# Fitting a nanobody to a glycerophosphoryl diester phosphodiesterase

How can a binder displace water from a surface that mixes backbone groups, nonpolar side chains and charges, and make up for the interactions lost? A site of strands, helices and loops on a Pseudomonadota glycerophosphoryl diester phosphodiesterase poses this problem to a nanobody.

Target: MPRGLLLDTLWSGWLETALTLDCIAVVCNQDLWDGSSVTQARSAGLRLLAYTVNDEWAAQRLTALGIDGIITDRVDLFAPAAG

Starting nanobody: QVQLVESGGGLVQAGDSLRLACAASGITSSIDYMGWFRQAPGKEREYIARISWDGGSTYYADSVKGRYTISRDNAKNTAYLQMNSLKPEDTANYYCAAALAYELGGIELLSLYWGQGTQVTVSS

Every structure here, and every gain, loss or tie, is computed rather than measured. Numbering is sequential along each chain, with no antibody scheme, and residues belong to the binder unless marked as the target's.

Initially, CDR3 residues Glu108 and Leu110 form backbone hydrogen bonds with target Pro2, Gly4 and Leu6. Each mutant is made from and compared with the working design, the best so far, and only improvements carry forward.

## Leucine in place of Tyr33, phenylalanine in place of Leu109

Tyr33 rests against target Leu21, and Leu109 against target Gly4. Does predicted binding go up, go down or stay flat?

Down. No reliable pose emerges, so neither substitution can be singled out.

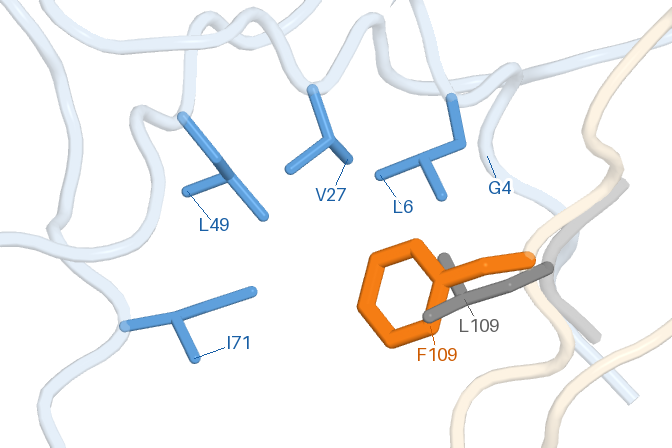
Phenylalanine (orange) in place of Leu109 (gray), with target Gly4, Leu6 and Val27 (blue). Throughout, dashed lines are the polar contacts of just the one model drawn; the description keeps to bonds found in a majority of the models.

## Leucine in place of Ile107

In CDR3, Ile107 touches target Pro2 and Arg3. Does leucine compromise modelled recognition?

No, predicted recognition improves, and Leu107 is kept. It retains both contacts and adds target Ile24, perhaps because branching farther from the backbone suits this surface.

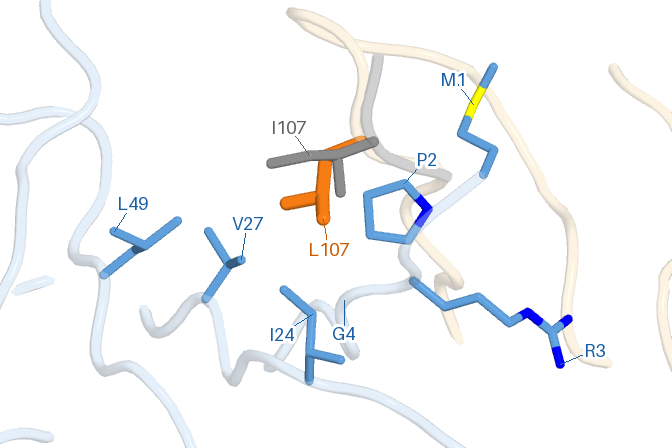
Leucine in place of Ile107, with target Pro2, Arg3 and Ile24.

## Isoleucine in place of Glu108

Glu108 lies against target Met1 and forms a salt bridge with target Arg3. Can you tell whether isoleucine compromises predicted binding?

Predicted binding is about the same, so Glu108 stays. Isoleucine touches both residues and preserves the backbone bonds, suggesting that packing can compensate for the bridge.

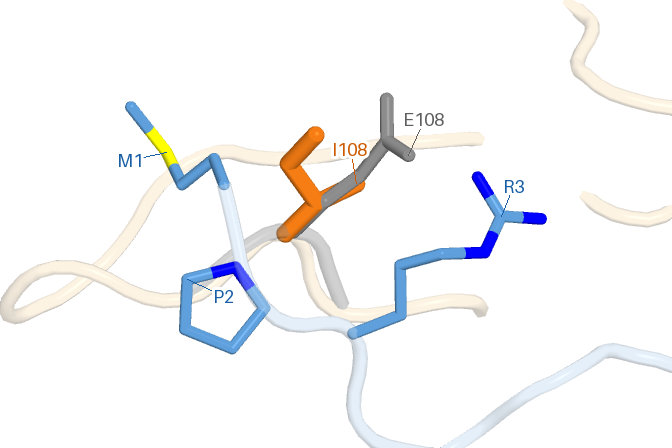
Isoleucine in place of Glu108, with target Met1, Pro2 and Arg3.

## Tryptophan in place of Tyr102, glycine in place of Leu112

These CDR3 residues meet target Leu6 and Trp11, respectively. What is the computed binding outcome?

A large reduction, with no dependable pose. Glycine removes a nonpolar side chain and loosens the backbone, though tryptophan's bulk could also be responsible.

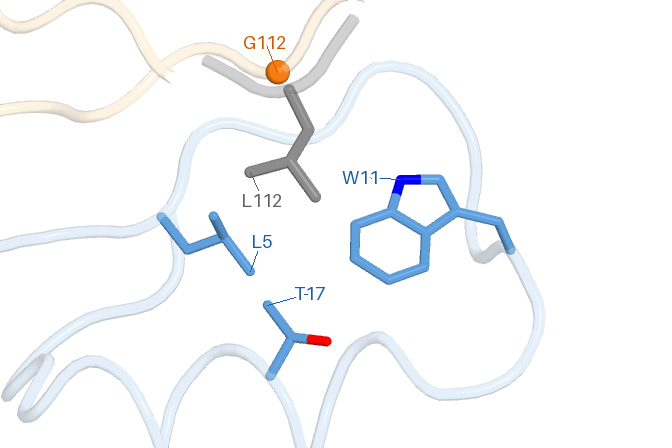
Glycine in place of Leu112, with target Leu5, Trp11 and Thr17.

## Arginine in place of Ser111

Ser111, in CDR3, touches target Leu6. Up, down or flat: where does arginine take predicted binding?

Up, and Arg111 joins the working design. It keeps that contact and reaches target Asp8, forming a salt bridge that probably explains the gain.

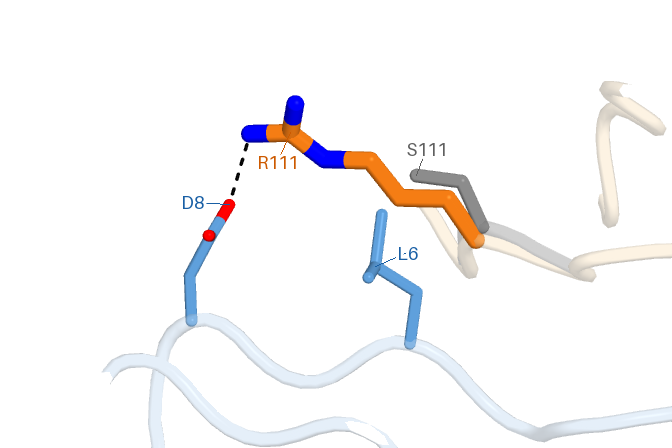
Arginine in place of Ser111, with target Leu6 and Asp8.

## Isoleucine in place of Glu108, phenylalanine in place of Leu112

Glu108 meets target Met1 and Arg3, while Leu112 touches target Trp11. Does this pair compromise predicted recognition?

No, modelled recognition improves, and both are kept. Phe112 spans target Leu5, Trp11, Thr17 and Leu21. Ile108 trades the salt bridge for packing against target Arg3, which Leu107 stops touching. Since Ile108 alone was neutral earlier, the ring's broader coverage is the likelier cause.

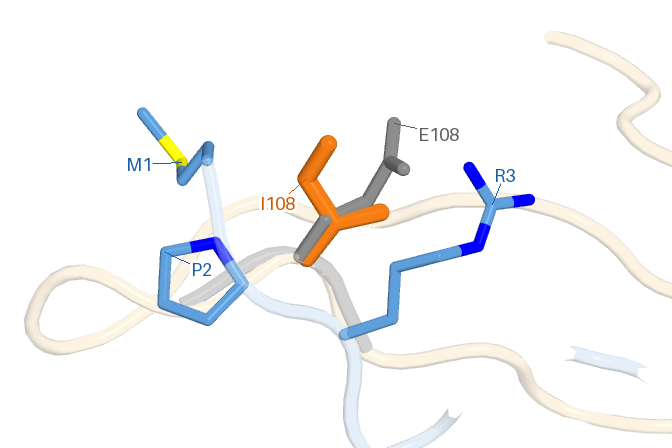
Isoleucine in place of Glu108, with target Met1, Pro2 and Arg3.

## Tyrosine in place of Arg111

Arg111 lies against target Leu6 and pairs with target Asp8. Would you say tyrosine compromises computed binding?

Yes, severely, and the mutant cannot be placed with confidence. Losing the charge pair plausibly contributes, and a rigid ring may fit poorly here.

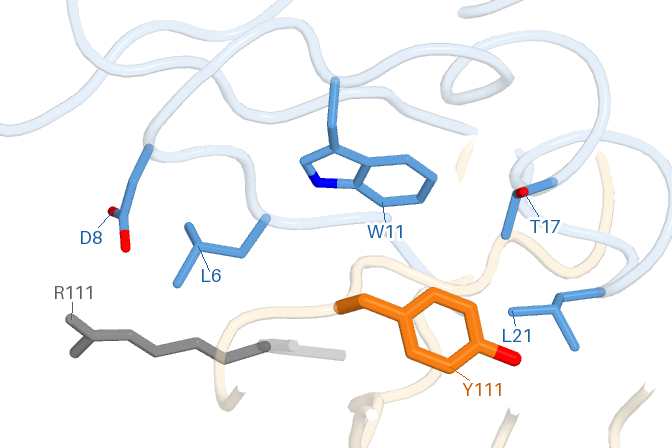
Tyrosine in place of Arg111, laid onto the earlier design's pose, with target Leu6 and Asp8.

## Aspartate in place of Tyr33

In CDR1, Tyr33 contacts target Leu21. What does aspartate do to predicted binding?

There is no meaningful shift, and Tyr33 stays. Asp33 exchanges that contact for a salt bridge with target Arg3, apparently an even trade.

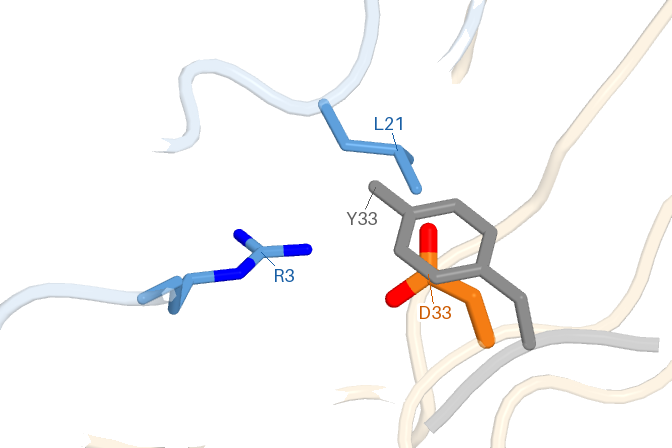
Aspartate in place of Tyr33, with target Arg3 and Leu21.

## Valine in place of Leu109, tryptophan in place of Phe112

Leu109 covers target Gly4, and Phe112 sits among target Leu5, Trp11, Thr17 and Leu21. Is modelled binding up, down or flat?

Far down, without a trustworthy pose. Tryptophan may be too large, valine too short, or both.

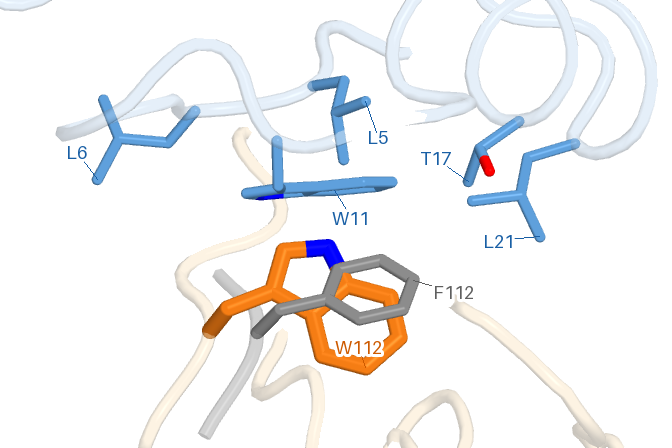
Tryptophan in place of Phe112, with target Leu5, Trp11, Thr17 and Leu21.

## Valine in place of Ile108, arginine in place of Leu110

Both original residues bond to the target's backbone; Ile108 also touches target Met1 and Arg3, and Leu110 target Leu21. Is predicted recognition compromised?

Yes, greatly, and no convincing pose remains. Arginine may bring charge onto a nonpolar surface near the positive target Arg3, although valine's share is unknown.

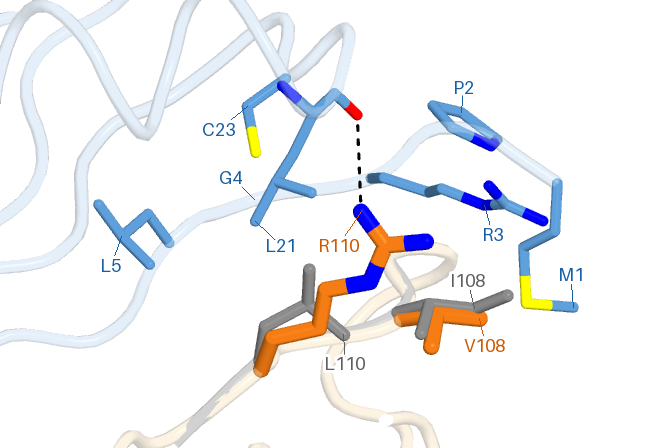
Valine in place of Ile108 and arginine in place of Leu110, with target Met1, Arg3 and Leu21.

## Phenylalanine in place of Gly106, glutamine in place of Leu107

Gly106 grazes target Met1 and Pro2, while Leu107 contacts target Pro2 and Ile24. Can you tell whether this pair compromises expected binding?

It does: predicted binding weakens. Phe106 adds no firm contact, and Gln107 loses target Ile24. Either that loss or reduced loop flexibility could explain it.

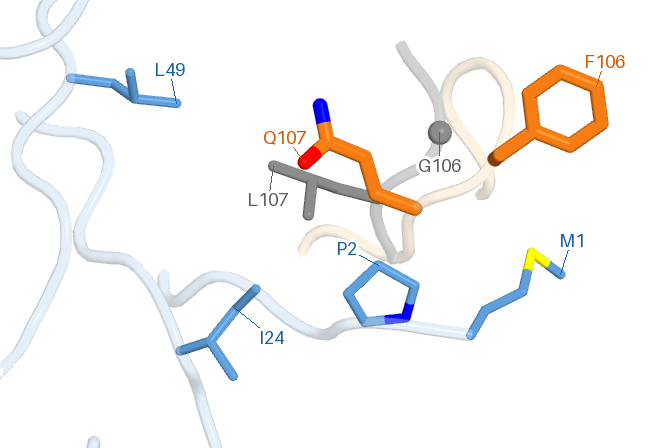
Phenylalanine in place of Gly106 and glutamine in place of Leu107, with target Met1, Pro2 and Ile24.

## Alanine in place of Asp32, tyrosine in place of Phe112

Asp32, in CDR1, forms a salt bridge with target Arg3, and Phe112 occupies the patch around target Trp11. What is the predicted binding outcome?

An improvement, and both carry forward. Ala32 makes no lasting contact, Tyr112 keeps the ring's partners, and Tyr33 gains a hydrogen bond to target Arg3. These contacts do not clearly explain the gain.

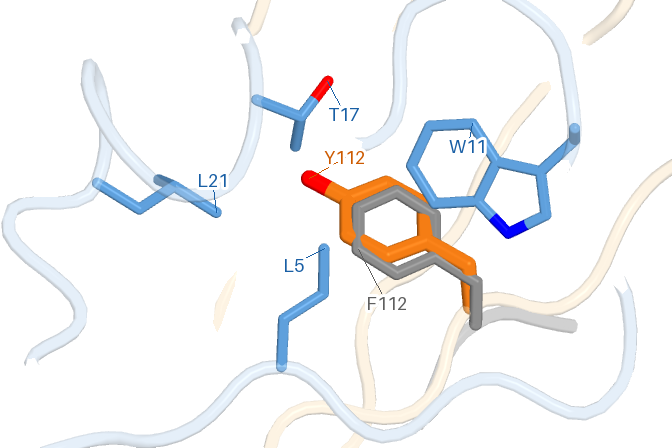
Tyrosine in place of Phe112, with target Leu5, Trp11, Thr17 and Leu21.

## Arginine in place of Glu103

Glu103, in CDR3, only brushes target Met1. Does arginine send computed binding up or down, or leave it flat?

Sharply down, with no reliable pose. So slight a contact cannot explain this; reversing the charge might disturb the loop's shape or electrostatics.

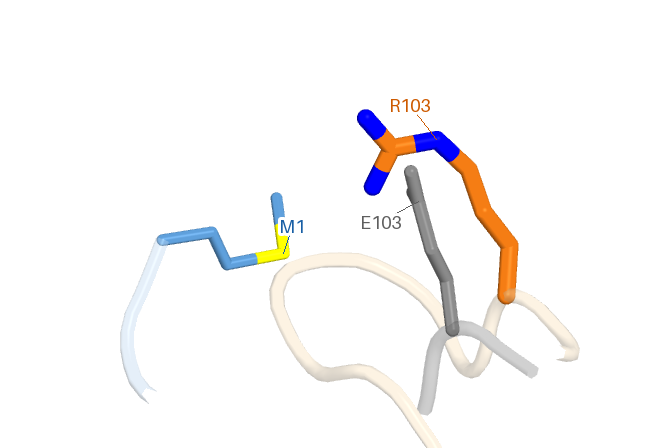
Arginine in place of Glu103, laid onto the earlier design's pose, with target Met1.

## Isoleucine in place of Arg50, phenylalanine in place of Tyr112

In CDR2, Arg50 touches target Thr20 and Leu21 and hydrogen-bonds to the former. Tyr112 covers the patch around target Trp11. Does this mutant compromise modelled recognition?

No, predicted recognition improves, and both enter the working design. Ile50 touches target Leu21, and Phe112 keeps the same partners. Tyr59 gains target Leu21 as Leu110 loses it, Tyr47 shifts from target Thr17 to target Glu16, and Tyr33 loses its hydrogen bond. A better nonpolar fit against the helix is plausible, but neither substitution is isolated.

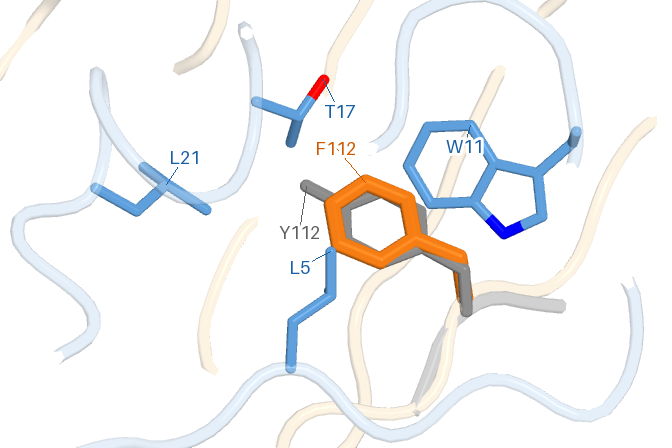
Phenylalanine in place of Tyr112, with target Leu5, Trp11, Thr17 and Leu21.

## Serine in place of Asp54

Asp54, in CDR2, has no persistent target contact. Would you say serine compromises predicted binding?

No, it is essentially unchanged, and Asp54 stays. Although Tyr59 loses target Leu21, serine also remains outside the interface, probably explaining the tie.

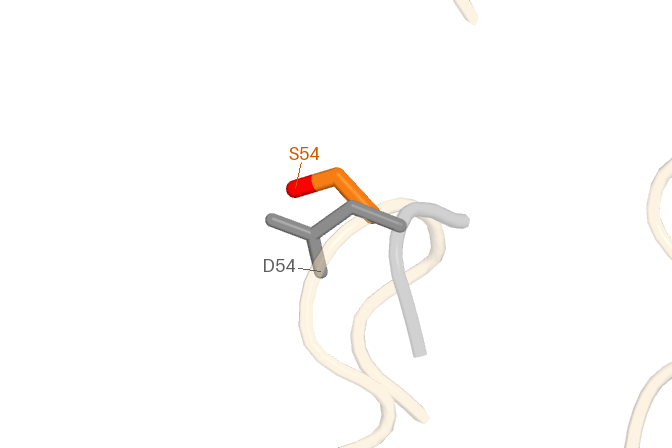
Serine in place of Asp54, with no target residue near enough to draw.

## Lysine in place of Tyr33, threonine in place of Glu103

Tyr33 touches target Leu21, and Glu103 now rests against target Met1. What is the modelled binding outcome?

A large reduction. Lys33 keeps its contact, but Thr103 only skims target Met1. Tyr47 loses target Glu16, and Ile50 and Tyr59 lose target Leu21, suggesting that the pair loosens the fit along the helix.

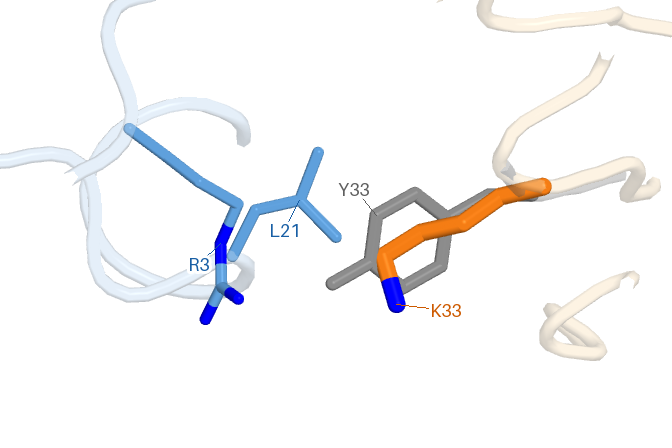
Lysine in place of Tyr33, with target Arg3 and Leu21.

## Glutamate in place of Ile50, isoleucine in place of Leu109

Ile50 meets target Leu21, and Leu109 covers target Gly4 and Leu6. Is predicted binding up, down or flat?

Far down. Glu50 hardly reaches target Leu21, and Ile109 loses target Gly4. Tyr47 and Tyr59 lose helix contacts, though Tyr33 regains its bond to target Arg3. Charge beside a nonpolar residue, altered branching, or both may be responsible.

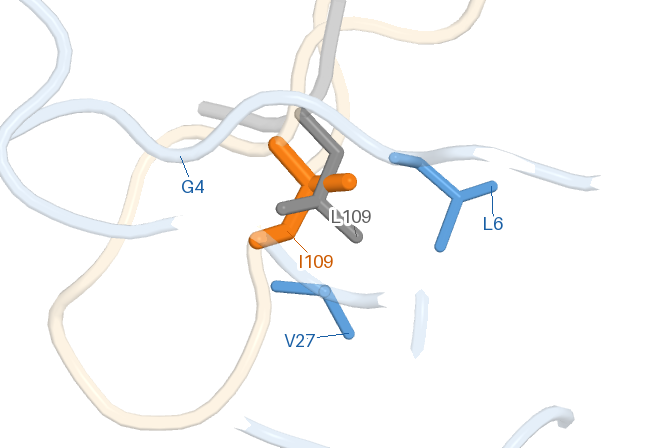
Isoleucine in place of Leu109, with target Gly4, Leu6 and Val27.

## Aspartate in place of Tyr33, tryptophan in place of Leu107

Tyr33 contacts target Leu21, and Leu107 target Pro2 and Ile24. Do these substitutions compromise computed recognition?

Yes, severely. Yet Asp33 adds a salt bridge to target Arg3, Trp107 adds target Arg3, Ala25 and Leu49, and Leu110 replaces Tyr59 against target Leu21. The contacts do not explain the drop. Asp33 was neutral in an earlier background, which tentatively implicates tryptophan's bulk.

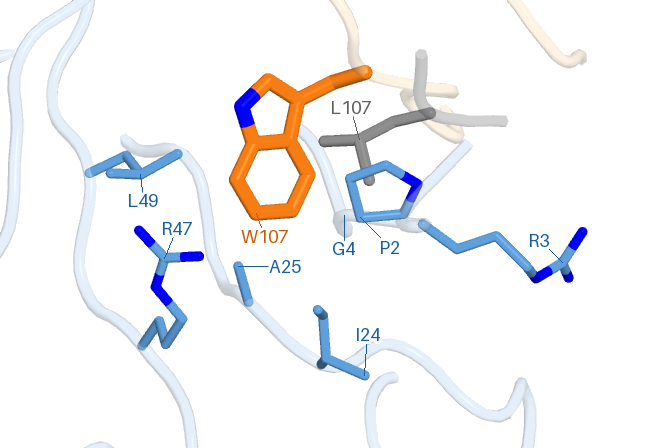
Tryptophan in place of Leu107, with target Pro2, Arg3, Ile24, Ala25 and Leu49.

## The resulting design and what the target wants

The best design carries Ala32, Ile50, Leu107, Ile108, Arg111 and Phe112. It is predicted to bind far better than the start, with a confidently modelled interface.

Final nanobody: QVQLVESGGGLVQAGDSLRLACAASGITSSIAYMGWFRQAPGKEREYIAIISWDGGSTYYADSVKGRYTISRDNAKNTAYLQMNSLKPEDTANYYCAAALAYELGGLILLRFYWGQGTQVTVSS

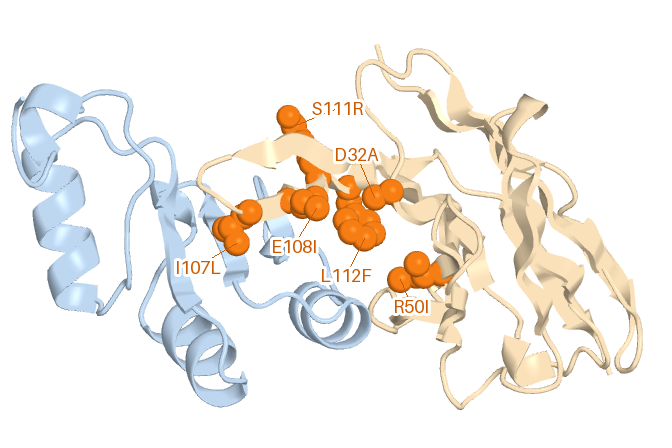
The final complex, with the target pale blue, the binder pale orange and changed side chains as orange spheres.

The predictions favor a CDR3 whose backbone at 108 and 110 pairs with target Pro2, Gly4 and Leu6. They favor leucines at 107, 109 and 110, while 108 accepts isoleucine or glutamate. Arginine at 111 reaches target Asp8, and phenylalanine or tyrosine at 112 covers the largely nonpolar patch around target Trp11. Tyr33, Ile50 and Tyr59 surround target Leu21, and framework Phe37 and Trp114 meet target Trp11.

The predictions disfavor tyrosine at 111 and arginine at 103. Less certainly, because the evidence comes from paired substitutions, they disfavor glutamate at 50, arginine at 110, glutamine or tryptophan at 107, glycine or tryptophan at 112, and replacing Leu109. Fit appears to matter more than size, and an added contact or salt bridge does not by itself improve predicted binding.